A nanobody against the thioesterase YigI

The starting design was a 125-residue nanobody modelled against YigI, a bacterial medium/long-chain acyl-CoA thioesterase. Its CDR2 and CDR3 loops lay across a patch of target strands and an adjoining loop, while CDR1 met the target's N-terminus.

Target sequence: MSAPETAPKFDFNEQVADSFLANRRKSGGLHDFLGFTTVAVGPGTMQGRFEVRDEFLTPFGNMHGGVLSAFCDHLLGTVCYPVMKEGQWAATTEFKINLTRPVTKGEVDGYATIVTMGRTQAVVRIDVHNGGRLCAMAQGTVTIMDPR

Starting nanobody: DVQLVESGGGSVQAGGSLRLSCAASGKNLNLNAVGWFRQAPGKEREGVAAGRVGFATFYYADSVKGRFTVSLDNAENTVYLQMNSLKPEDTALYYCAAASDFIWDFFDADEYAYWGQGTQVTVSS

The two are predicted to dock like this:
Amino acid sequence: MSAPETAPKFDFNEQVADSFLANRRKSGGLHDFLGFTTVAVGPGTMQGRFEVRDEFLTPFGNMHGGVLSAFCDHLLGTVCYPVMKEGQWAATTEFKINLTRPVTKGEVDGYATIVTMGRTQAVVRIDVHNGGRLCAMAQGTVTIMDPR
Amino acid sequence: DVQLVESGGGSVQAGGSLRLSCAASGKNLNLNAVGWFRQAPGKEREGVAAGRVGFATFYYADSVKGRFTVSLDNAENTVYLQMNSLKPEDTALYYCAAASDFIWDFFDADEYAYWGQGTQVTVSS
Repeated sequence: MSAPETAPKFDFNEQVADSFLANRRKSGGLHDFLGFTTVAVGPGTMQGRFEVRDEFLTPFGNMHGGVLSAFCDHLLGTVCYPVMKEGQWAATTEFKINLTRPVTKGEVDGYATIVTMGRTQAVVRIDVHNGGRLCAMAQGTVTIMDPR
Repeated sequence: DVQLVESGGGSVQAGGSLRLSCAASGKNLNLNAVGWFRQAPGKEREGVAAGRVGFATFYYADSVKGRFTVSLDNAENTVYLQMNSLKPEDTALYYCAAASDFIWDFFDADEYAYWGQGTQVTVSS
């Protein structure tokens, strides 16, 4: 089976990809507190994952949409690194999220795909599934900056 | 233009194992999702295992978790379903399915455009 078609011109850095998969990037901060991990990395693609915890739930028993927003922002901020030039850095400029299904428990998987990538910007789409069912979708812009 | 061919079905005693194969061929094998479905006599077709092509995760029906495992061989365009600790309740016609478009629910058969003819699995007591 072929993978979904991605933009064919990525310069994929396997060492950077391996470091995300091994979770050897600097730990700490919000992503680490929320338990976000990297499960798969390919040219222009990244899969992240986290487990729903009771602390993520609103008083009504559904996961707060802000957790999914943080997850999508995390993926936006990281998906370009394996395909950027060394020394460049990336930051989320904006994104929109649609919350399409309540989440209460279990694993959440995010599938980020770079839709287009230029010298200074990339557009990224993210589909988020909980137990194989779509629970959020996002699209956003990443700014790519040269080293100072 | 995508063809799916299942193989590996057969009869086995409860507790046994089988491995199903699904070979994909055709033009433009840009598939987004792949899955295994099954249909027992007199029952509706149900999802067994499915996931997004090119990513590491497959989702499993609760009834088969821990017993069934999907794997991919991208070089051979083949999907496998390893079925261990088989039970009589697993008796069914097993189908491989694939989609080229966006998937809302990996276990919704209506979202899959391509289907094999199926392979029979029979588990005796």

Residues are numbered sequentially along each chain, not by an antibody scheme. All structures and effects of mutations were inferred from computational predictions, and none was measured.

In CDR2, F55 rested on target T45, Q47 and Y111, and R52 formed a salt bridge with target D127. In CDR3, W104 and F106 made backbone hydrogen bonds to target L134 and G132 respectively, and D105 paired with target R133. Each round mutated the running best, initially this design.

Round 1 tested L31I, and the predicted verdict on binding was unfavorable. In CDR1, L31 had leaned against target M1, but the isoleucine variant could not be placed reliably on the target. The two side chains are equal in size, so the branch nearer the backbone may have fitted poorly. Leucine stayed.

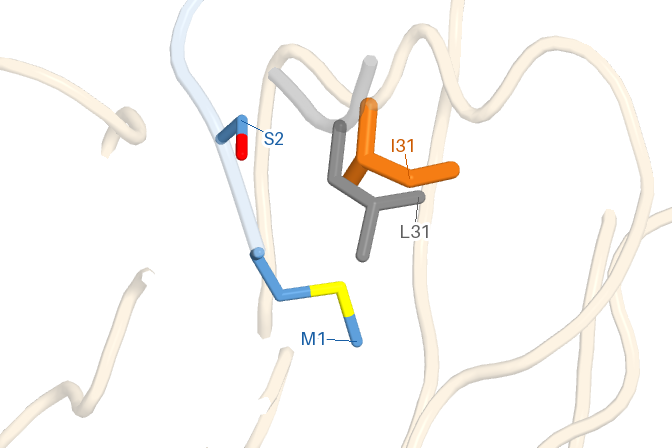
L31I beside target M1 and S2, with the old side chain gray, the new one orange and target residues blue. In every panel, a dashed line is a polar contact in that particular model; some don't hold up in repeat predictions, and the text doesn't count them.

Round 2, L31F+V34W, weakened predicted affinity for the target. Both CDR1 residues had been near target M1, with V34 only grazing it, and the variant had no dependable binding geometry. Two larger aromatic side chains may have crowded this spot, though neither was tested alone. The pair was dropped.

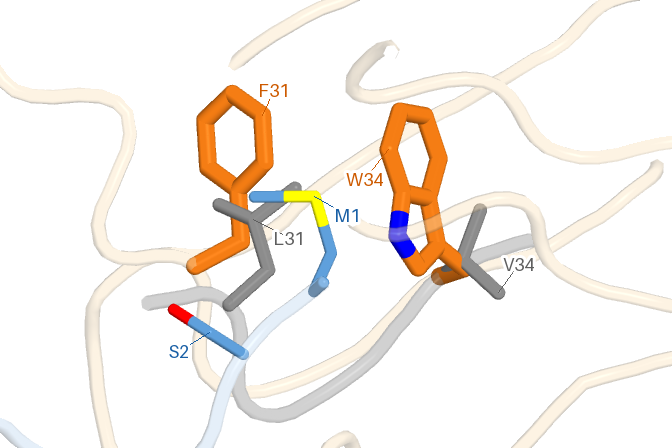
L31F+V34W near target M1 and S2.

Round 3 brought N30Y: a worse binder, by prediction. In CDR1, N30 had only brushed target S2, A3 and E5, yet with tyrosine the nanobody's placement became uncertain. Such light contacts did not explain the loss, and asparagine was retained.

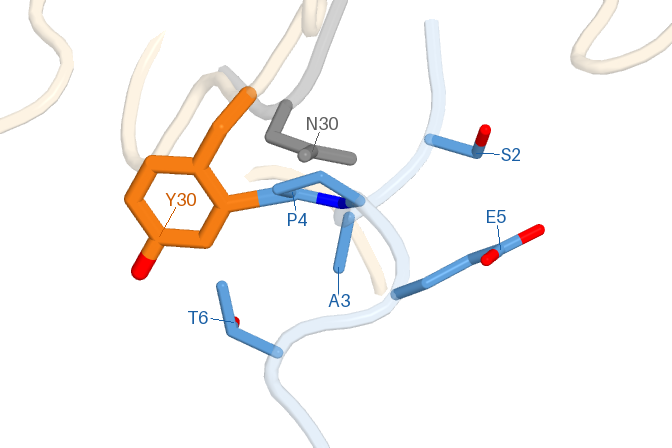
N30Y alongside target residues S2 through T6.

In round 4, computed affinity after R52S+F55I was reduced. These CDR2 mutations removed both the arginine that met target Y111 and D127 and the ring that covered target T45, Q47 and Y111. No convincing complex emerged. The smaller side chains may have covered the strands poorly, but their effects could not be separated, and the starting design remained the running best.

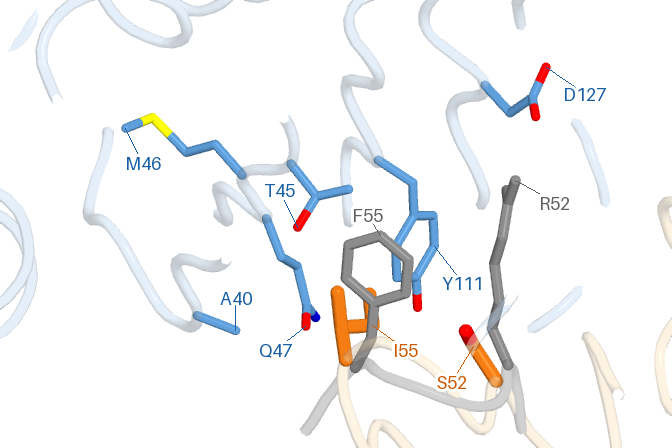
R52S+F55I laid onto the earlier design's pose, with target T45, Q47, Y111 and D127.

Relative to the running best, W104S in round 5 was predicted to favor complex formation. Like tryptophan, serine at this CDR3 position touched target L134 and shared a backbone-to-backbone hydrogen bond with it. Such a bond needs no large side chain, and shedding the indole may have let the loop settle more easily, although the contacts themselves did not account for the gain. W104S was carried forward.

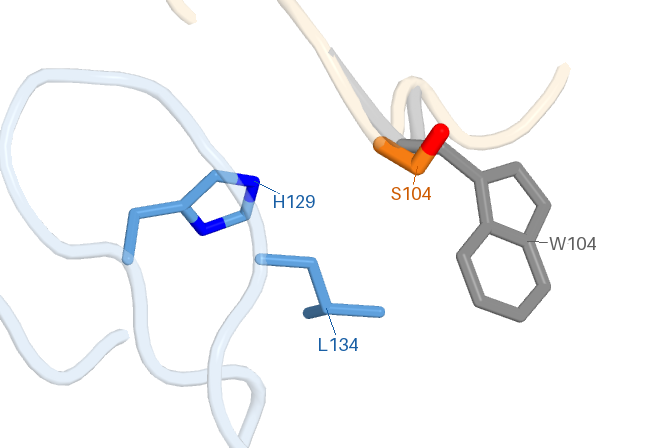
W104S next to target H129 and L134.

Next to the running best, the S104W+A113D variant of round 6 was expected to bind far worse. Binder S104 had been bonded to target L134, whereas A113, also in CDR3, had no lasting contact, and the variant found no trustworthy position. With tryptophan restored, it was simply the starting design plus A113D. The aspartate therefore probably added harm of its own, perhaps by disturbing the loop. Neither mutation was kept.

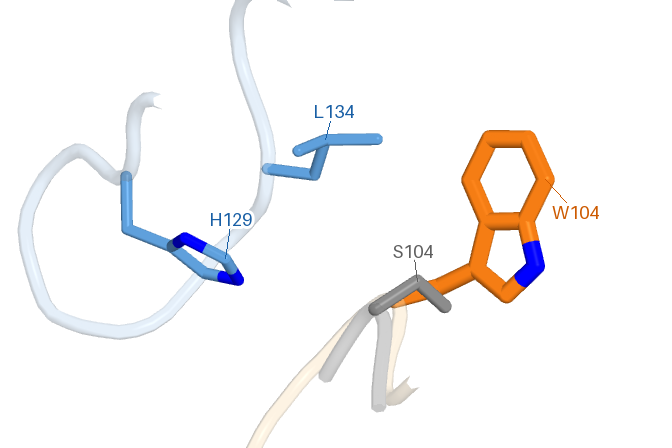
S104W next to target H129 and L134.

For V53S+S104H in round 7, the modelled verdict on binding was unfavorable. Histidine preserved the backbone bond to target L134 but no longer nestled against that residue. In CDR2, V53 had skimmed target A3, while serine made no consistent contact, and nearby A56 lost its backbone hydrogen bond to target Q47. Either mutation could have loosened the fit, and both were discarded.

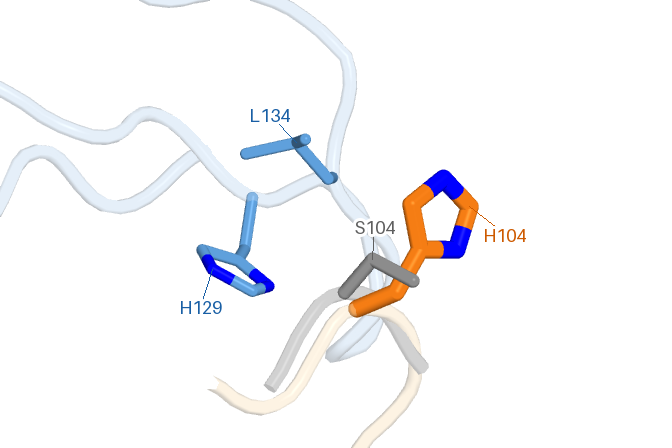
S104H with target H129 and L134.

Round 8, T57I+S104H, greatly weakened predicted affinity. In CDR2, T57 had hydrogen-bonded to target Q47 and R49, and S104 in CDR3 had held target L134, but the new complex was too uncertain to read. Because a histidine at 104 had still allowed a defined complex in round 7, suspicion fell on isoleucine, which offers no hydroxyl to those polar partners. It was not tested alone, however. The running best stood.

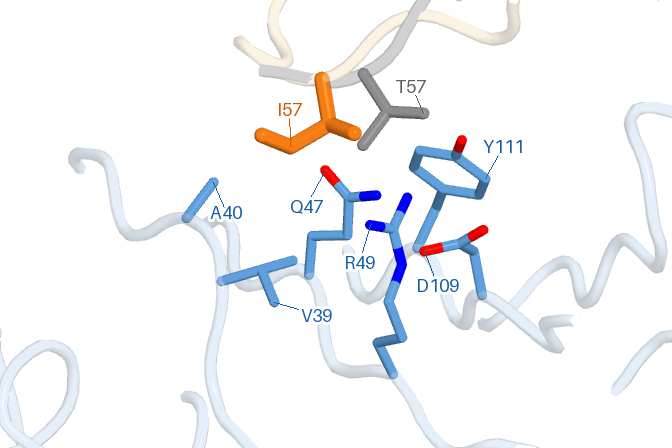
T57I among target residues including Q47, R49, D109 and Y111.

Round 9 brought Y59F+F106G: a much worse binder in the prediction. In CDR2, Y59 had hydrogen-bonded to target D109 and Y111 and lain over G131 and G132. In CDR3, F106 had pressed against target H129 and G132. With one hydroxyl and one entire side chain gone, the nanobody had no credible placement. Lost hydrogen bonds, lost packing or glycine's flexibility could each have contributed, and the pair was rejected.

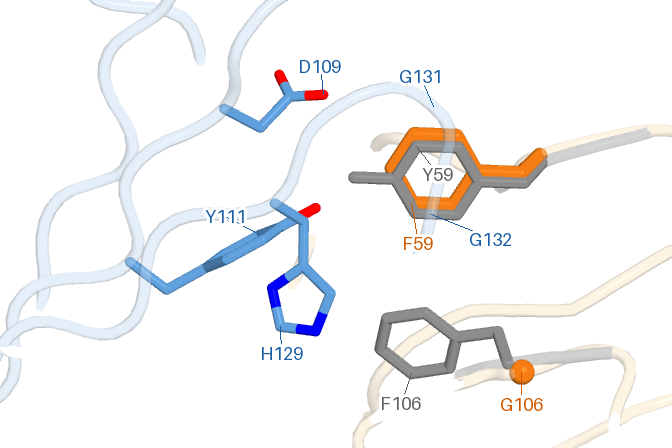
Y59F+F106G laid onto the earlier design's pose, with target D109, Y111, H129, G131 and G132.

In round 10, expected affinity after L29S was essentially unchanged. This CDR1 leucine had made only glancing contact with target S2, and serine had no regular partner. The indifference to a small polar replacement suggested that the position contributed little. The running best kept its leucine.

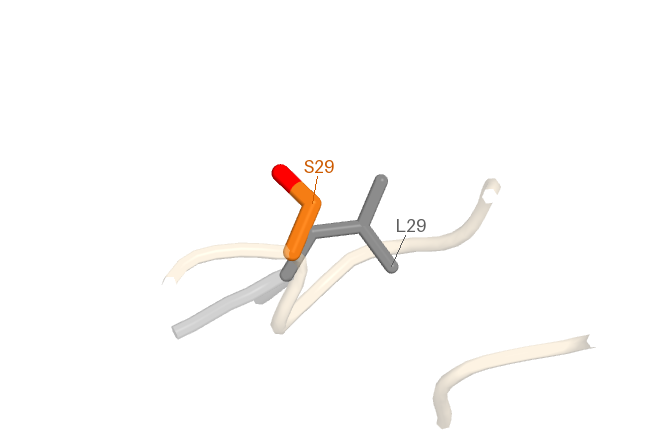
L29S, with no target residue close enough to be drawn.

Relative to the running best, R52L+T57S in round 11 was predicted to favor complex formation strongly. In CDR2, leucine kept the contact with target Y111 while giving up the salt bridge to D127, and serine kept the hydrogen bond to target Q47 but not to R49. Binder F55 now also reached target M46 and A112, and binder F106 reached target Y111. Meanwhile, binder A56 lost its bond to target Q47, and binder Y59 its bonds to target D109 and Y111.

Smaller side chains may have let the two phenylalanines seat more fully. Exposed polar pairings compete with water and often yield little, so trading them for packing can pay. Neither mutation could be credited alone, and both entered the running best.

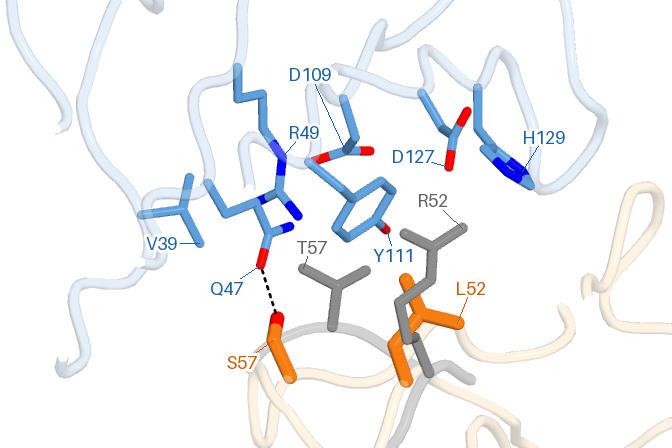
R52L+T57S with target residues including Q47, R49, Y111 and D127.

Next to that running best, the G54K+D110K variant of round 12 was computed to bind better. In CDR2, G54 had scarcely reached target T45, whereas lysine lay against it, plausibly using the hydrocarbon part of its side chain. Binder position 110, in CDR3, had no persistent target contact before or after, so any effect of its charge reversal was presumably indirect. The contributions were not separated, and both mutations were carried forward.

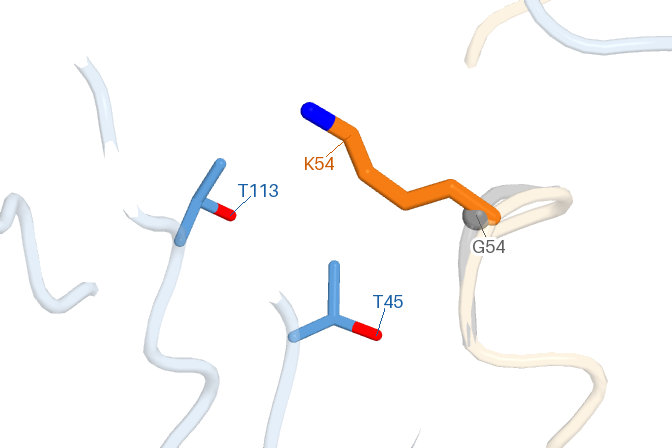
G54K beside target T45 and T113.

For F55L in round 13, the predicted verdict on binding was strongly unfavorable. This CDR2 ring had spanned target T45, M46, Q47, Y111 and A112, and with leucine no reliable arrangement was found. Hydrophobicity alone was apparently insufficient, and the strand surface seemed to need a broad, flat side chain. Phenylalanine stayed.

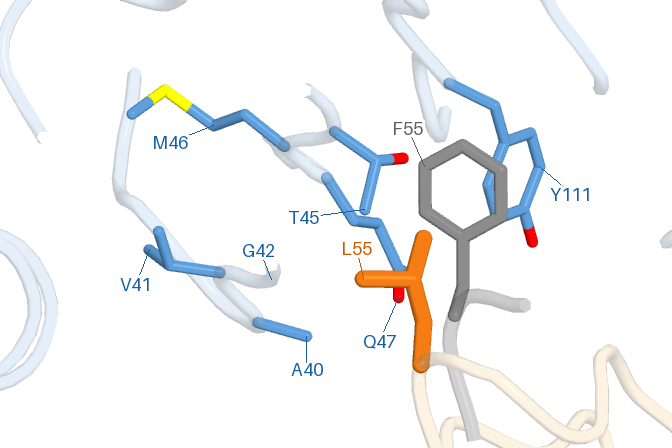
F55L among target residues including T45, M46, Q47 and Y111.

Round 14, F106G, sharply weakened modelled affinity. This CDR3 residue had contacted target Y111, H129 and G132 and bonded to the G132 backbone, but the glycine variant could not be positioned with confidence. Glycine can in principle make the same backbone bond, so the side chain probably supplied both packing and restraint of the loop. The mutation was rejected, and it might by itself have explained round 9.

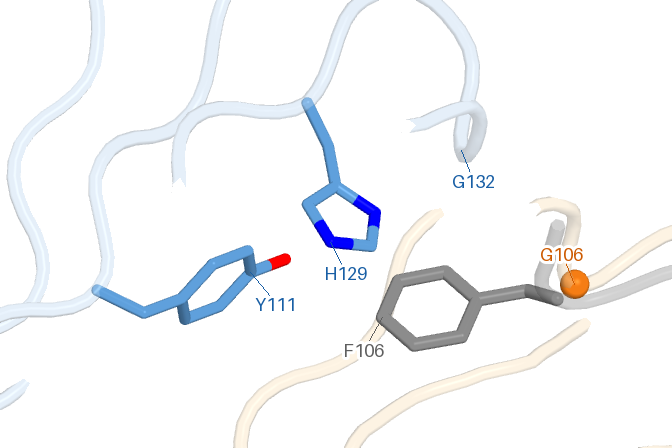
F106G facing target Y111, H129 and G132.

Round 15 brought L29S+F106Q: a worse binder, as modelled. Glutamine retained the contacts with target H129 and G132, backbone bond included, and added hydrogen bonds to Y111 and H129, but lost the packing on Y111. Binder S29 gave up a faint contact with target S2. Elsewhere, binder Y59 regained its bond to target D109, while binder A24 and L31 parted from target M1, and K54 from target T45. Since L29S had been neutral in an earlier background, F106Q was the likelier cause, its hydrogen bonds apparently a poor exchange for the ring. Neither was kept.

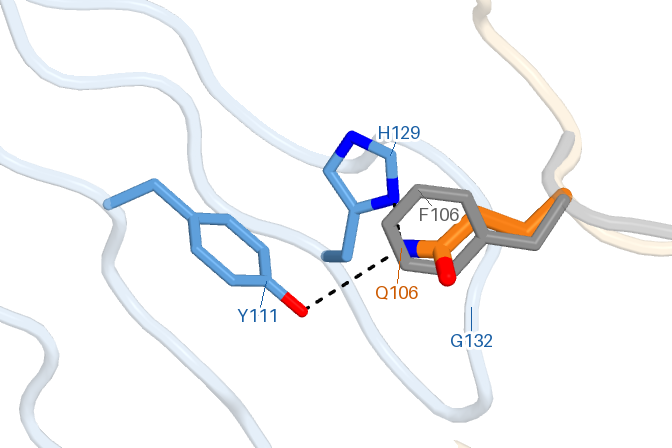
F106Q facing target Y111, H129 and G132.

The best design overall came from round 12 and carried R52L+G54K+T57S+W104S+D110K. Its interface was modelled with confidence, and it was predicted to bind far better than the starting design.

Final nanobody: DVQLVESGGGSVQAGGSLRLSCAASGKNLNLNAVGWFRQAPGKEREGVAAGLVKFASFYYADSVKGRFTVSLDNAENTVYLQMNSLKPEDTALYYCAAASDFISDFFDAKEYAYWGQGTQVTVSS

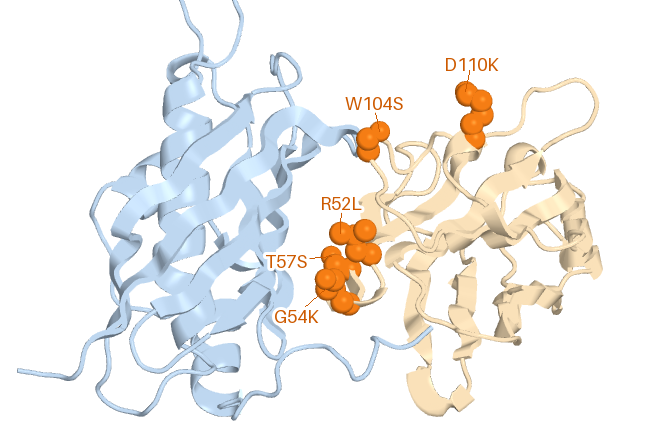
The whole final complex, with the target pale blue, the binder pale orange and side chains that differ from the start as orange spheres.

Against YigI, the predictions favored a binder anchored by two aromatic rings: F55 across target T45, M46, Q47, Y111 and A112, and F106 against target Y111, H129 and G132. Around these they preferred leucine at binder position 52 together with serine at 57, a small hydrogen-bonding partner for target Q47. They also favored serine at 104, where the backbone paired with target L134, and lysines at 54 and 110 as a pair. Binder L31 on target M1, Y59 over target G131 and G132, and the never-mutated D105 on target R133 supported the interface. The changes to avoid were replacing either phenylalanine with a nonaromatic residue, adding bulk or altering branching in CDR1, and probably placing a nonpolar residue at binder position 57 or aspartate at 113. On this surface, well-seated rings appeared to matter more than additional polar bonds.